User: Here is the target, an HPt domain-containing protein from Caulobacteraceae: MGNDPLAPLRARFTQRCVDDVATLRSLLNQDPVVRREPLRMLAHRLSGIAGSFGHTSLSTLAGDIDYDLTQDQLVTDEKLSELVTALELIIREVRGSGPTGS

And here is the starting binder, a nanobody: QVQLVESGGGSVQAGGSLRLSCAASGSDINKYLLAWFRQAPGKGREGVAVITLETHYADAVKGRFTISQDNAKNTLYLQMNSLKPEDTAMYYCAANKEALPSGGFFSSSGWSYWGQGTQVTVSS

Where do they meet?

Advisor: Mainly along the target's helix from E78 to G96, with R25 nearby. All three binder CDRs take part. Numbering is sequential along each chain, not an antibody scheme. All structures and binding effects here are computed rather than measured.

User: The first trial takes the starting binder as the reference. What does L33A+L53N+F105A do?

Advisor: L33 rests on target T85 and L89, L53 on E88 and I91, and F105 grazes T85. The variant is predicted to bind far more weakly, with no reliable placement. Removing so much hydrophobic surface may be responsible, though no replacement is isolated.

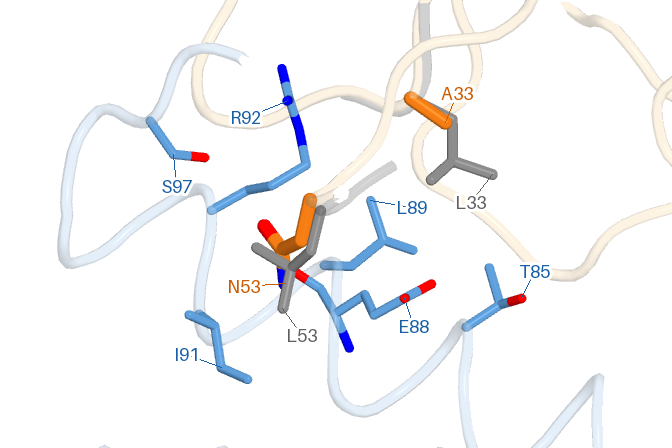
L53N and L33A on the reference pose near target T85, E88, L89 and I91, with old side chains gray, new ones orange and target residues blue. Throughout, dashed lines are the polar contacts of just the one model drawn; some don't hold up in repeat predictions, and the text doesn't count them.

User: What about N30S+E98Q+S102Y?

Advisor: N30 hydrogen-bonds to target E93's backbone and lies against G96. Binder E98 skims target L89, and binder S102's backbone bonds to S81. Predicted binding is much weaker, and the binding mode becomes uncertain. Any of the three could be responsible.

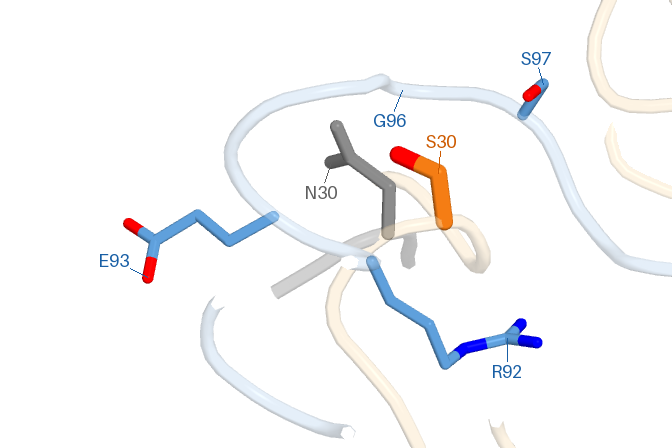
N30S beside target R92, E93 and G96.

User: And L34Y+L53K+K97V?

Advisor: L34 brushes target R92, K97 brushes L89, and L53 covers E88 and I91. This is predicted to be strongly deleterious, leaving no dependable pose. Lysine's charge may suit I91 poorly, but the other replacements could matter too.

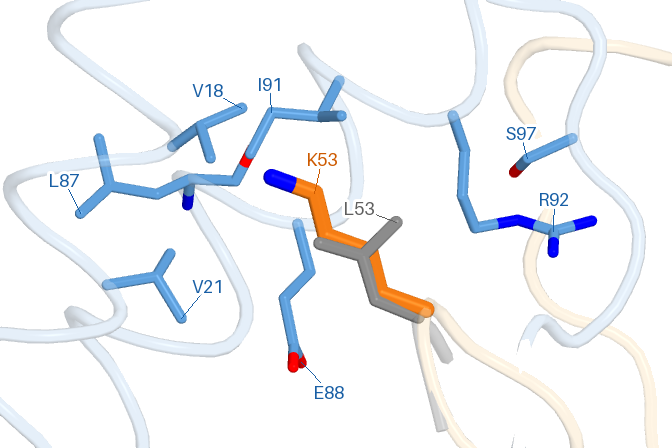
L53K on the reference pose near target E88 and I91.

User: How does L34F+L53M+E54R fare?

Advisor: Besides those two leucines, it changes E54, which forms a salt bridge with target R25. The variant is expected to be a far weaker binder, with no settled orientation. Arginine facing arginine plausibly turns attraction into repulsion, although that is not isolated.

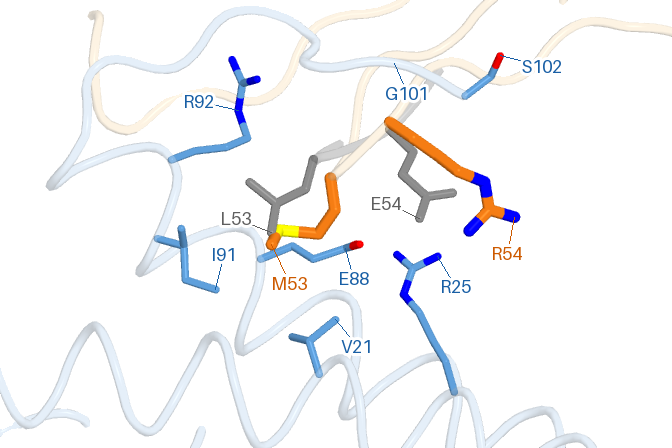
L53M and E54R on the reference pose near target R25, E88 and I91.

User: What happens with N30L+L100P+F105Y?

Advisor: N30 bonds to target E93, L100's backbone bonds to T85, and F105 sits at T85's edge. The set is predicted to destabilize the complex greatly, and its geometry is unresolved. Leucine lacks asparagine's polar amide and proline lacks a backbone NH, so either might cost a hydrogen bond.

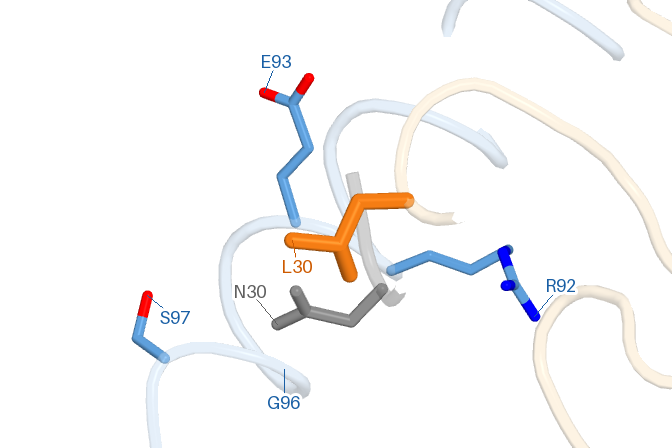
N30L beside target R92, E93 and G96.

User: And I29R alone?

Advisor: I29, in CDR1, bonds to target R92 through its backbone. Predicted binding falls sharply, and no convincing pose emerges. The contacts don't explain this, since arginine has the same backbone; perhaps isoleucine supports the loop's shape.

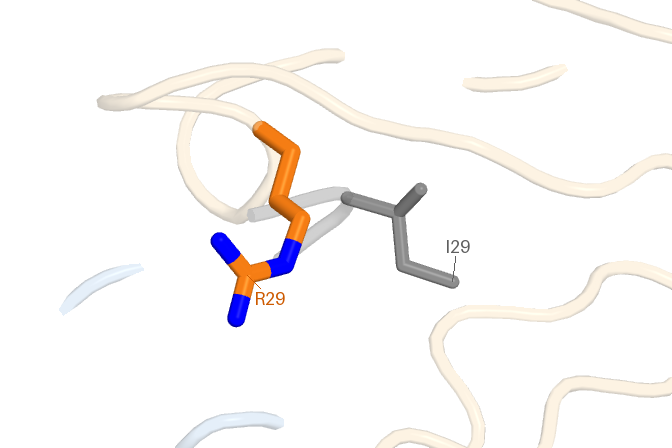
I29R on the reference pose, with no target residue close enough to draw.

User: What does N30S do by itself?

Advisor: N30 engages target E93's backbone through both its main chain and its side chain. Serine is predicted to be highly deleterious, with no trustworthy arrangement. It is polar but shorter, so it may not reach as far. This replacement could alone account for the second trial.

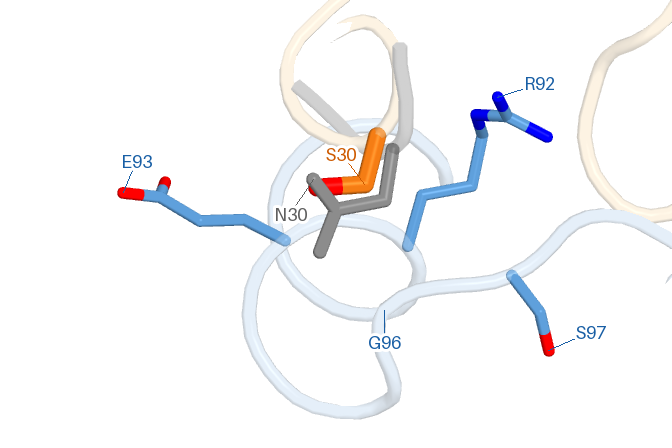
N30S near target E93, G96 and S97.

User: What about P101Y?

Advisor: P101, in CDR3, nestles against target E78 and E82. The variant is predicted to bind much more weakly and cannot be placed with confidence. Tyrosine is bulkier and gives up proline's backbone restraint, and either could disturb the loop.

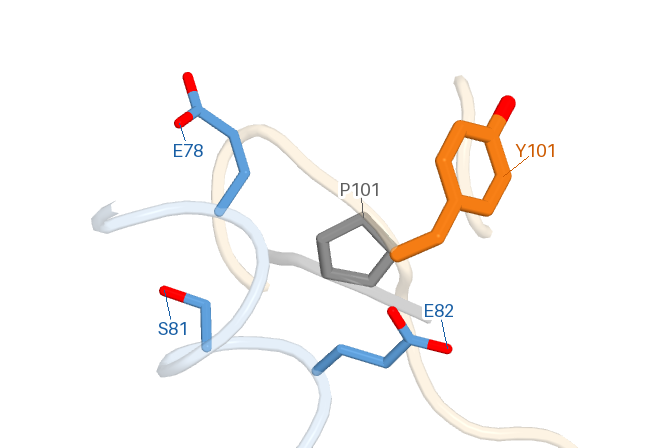
P101Y beside target E78, S81 and E82.

User: And I51M?

Advisor: I51, in CDR2, touches P99 in the target's tail. A far weaker binder is expected, with no clear docking position. That one contact hardly explains it; the branched isoleucine may help hold CDR2 in shape.

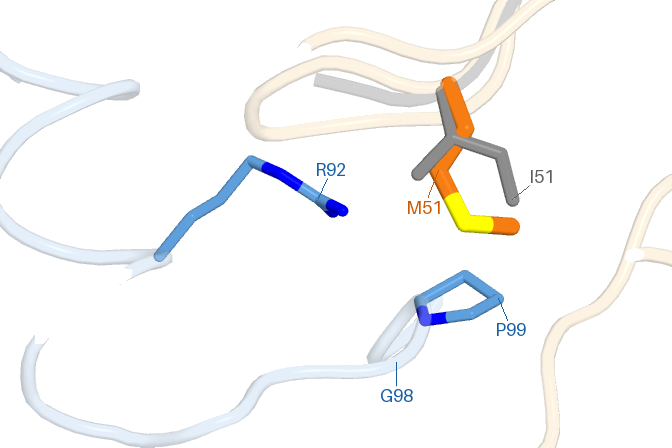
I51M on the reference pose near target R92, G98 and P99.

User: How about E54G+L100N+F105R?

Advisor: E54 pairs with target R25, while L100 and F105 border T85. Predicted binding is far weaker, and the interface is ill-defined. Glycine cannot form the salt bridge, a plausible cost, but the CDR3 replacements may contribute.

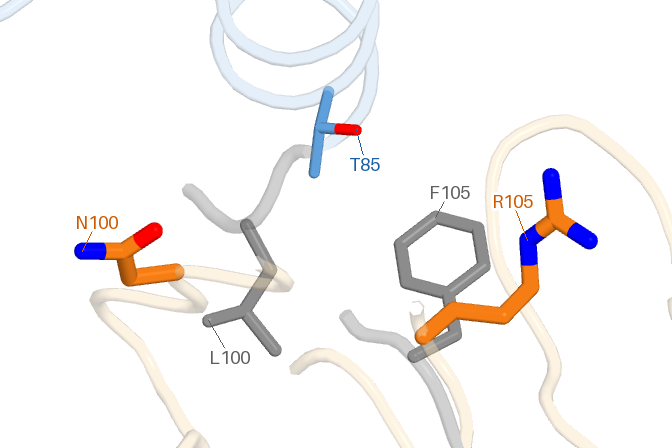
L100N and F105R on the reference pose near target T85.

User: What does E98D do?

Advisor: Binder E98 makes only glancing contact with target L89. Shortening it is predicted to destabilize the complex severely, leaving no credible pose. The charge is unchanged, and the contacts offer no explanation.

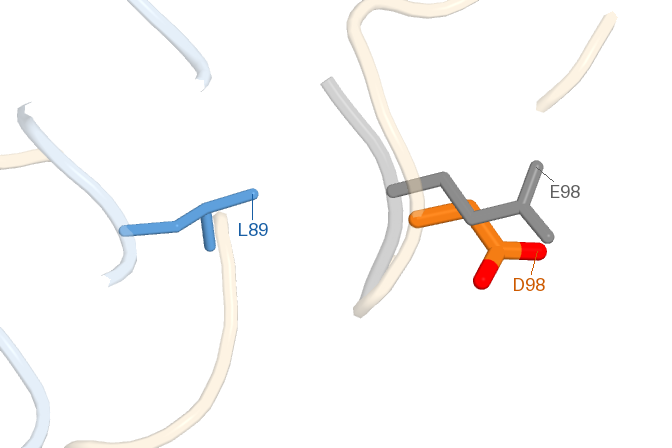
E98D on the reference pose near target L89.

User: And S102Y by itself?

Advisor: Binder S102 holds target S81 through a backbone hydrogen bond. This variant is predicted to bind far more tightly and becomes the reference. Y102 keeps that bond and also packs against S81, while binder N30 gains a bond to target G96's backbone. The ring probably covers helix surface that serine leaves open, a benefit hidden in the second trial.

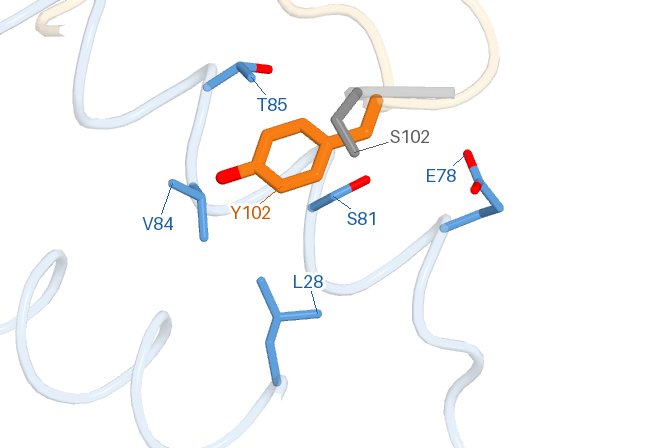
S102Y among target L28, S81, V84 and T85.

User: On that reference, what does D28T+G103S+G110A do?

Advisor: Binder D28 and G110 have no steady target contact, and G103's backbone bonds to target E78. The combination is predicted to be beneficial, and all three carry forward into the new reference. S103 hydrogen-bonds to E78, T28 and A110 still make no lasting contact, and N30 trades its bond to G96 for one to E93's backbone. Serine's hydroxyl suits a carboxylate, but the gain cannot be assigned to one replacement.

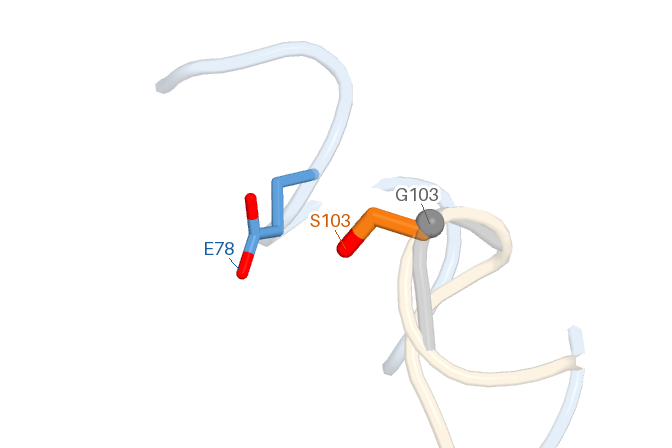
G103S beside target E78.

User: What about N30T+L100Y+Y102A?

Advisor: N30 bonds to target E93 and L100 to T85, while Y102 now lies across target L28, S81 and T85. Predicted binding is much weaker. All three positions keep their backbone bonds, but T30 lacks the side-chain bond and A102 loses the ring's packing. Binder T55 gains contact with target P99, while the I29–R92 and T52–E88 bonds and E54's packing on R25 disappear. Losing the asparagine and the ring probably matters, judging by the single replacements.

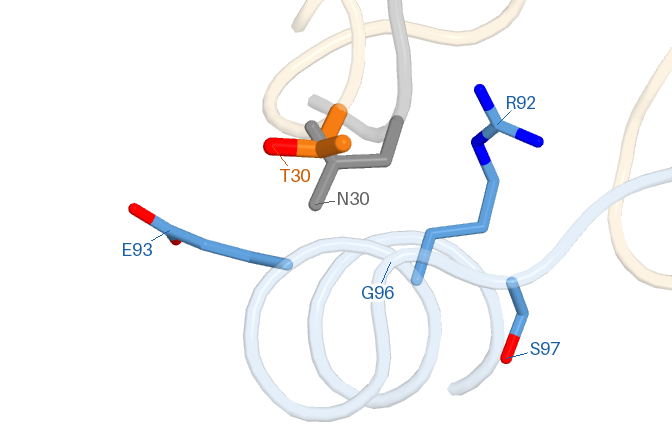
N30T near target R92, E93 and G96.

User: And E54V?

Advisor: E54 both leans on target R25 and pairs with its charge. Valine is predicted to be strongly deleterious, and the pose becomes unreliable. Loss of the salt bridge is the likely reason, which also fits the variants carrying arginine or glycine here.

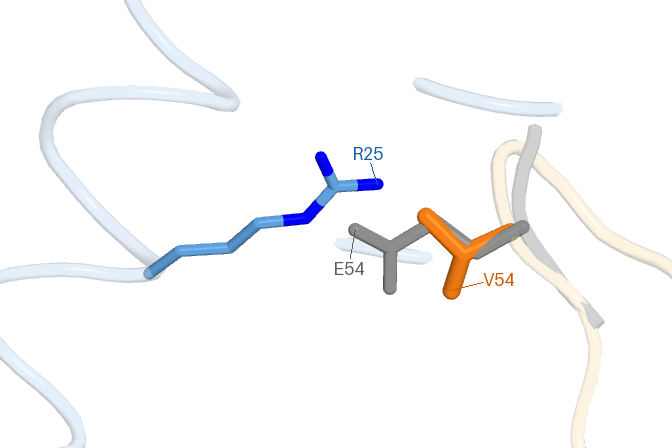
E54V on the reference pose near target R25.

User: What does N30Y+T52Y+K97V do?

Advisor: N30 bonds to target E93, T52 to E88 and R92, and K97 just reaches L89. The variant is expected to be a much weaker binder, without a well-defined complex. Two large rings may crowd these close polar contacts, though neither is isolated.

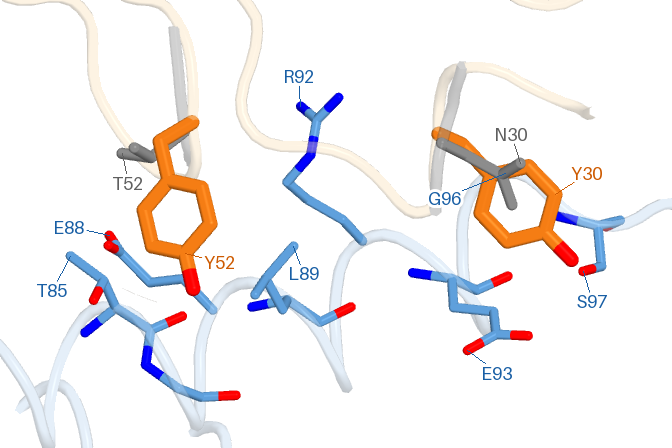
N30Y and T52Y on the reference pose near target E88, R92, E93 and G96.

User: Which design is best overall?

Advisor: The one carrying D28T+S102Y+G103S+G110A, which has a confidently modelled interface and is predicted to bind far more tightly than the start: QVQLVESGGGSVQAGGSLRLSCAASGSTINKYLLAWFRQAPGKGREGVAVITLETHYADAVKGRFTISQDNAKNTLYLQMNSLKPEDTAMYYCAANKEALPYSGFFSSSAWSYWGQGTQVTVSS

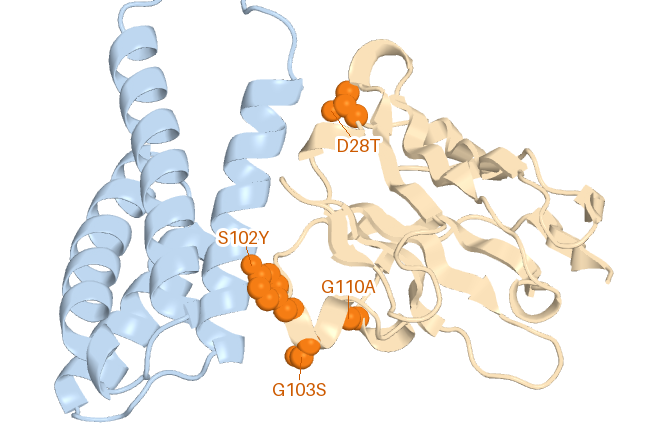
The final complex, with the target pale blue, the binder pale orange and side chains that differ from the start as orange spheres.

User: So what does this target want from a binder?

Advisor: The predictions favor tyrosine at binder position 102, covering target L28, S81 and T85; asparagine at 30, bonding to E93's backbone; and glutamate at 54, opposite R25. They also favor keeping P101 against target E78 and E82, along with binder I29, I51 and E98, whose roles are less clear.

Serine at 103 facing target E78, T52 facing E88, and leucines at 33 and 53 against L89 and I91 fit the predictions too, but are changed only in combinations. Target R92 bonds to the backbones of binder I29, Y32 and T52 and to framework Q69, so those loop shapes seem worth preserving.

The predictions argue against removing the charge at 54, swapping out N30, putting bulk at 101, or assuming that conservative replacements such as I51M and E98D are harmless.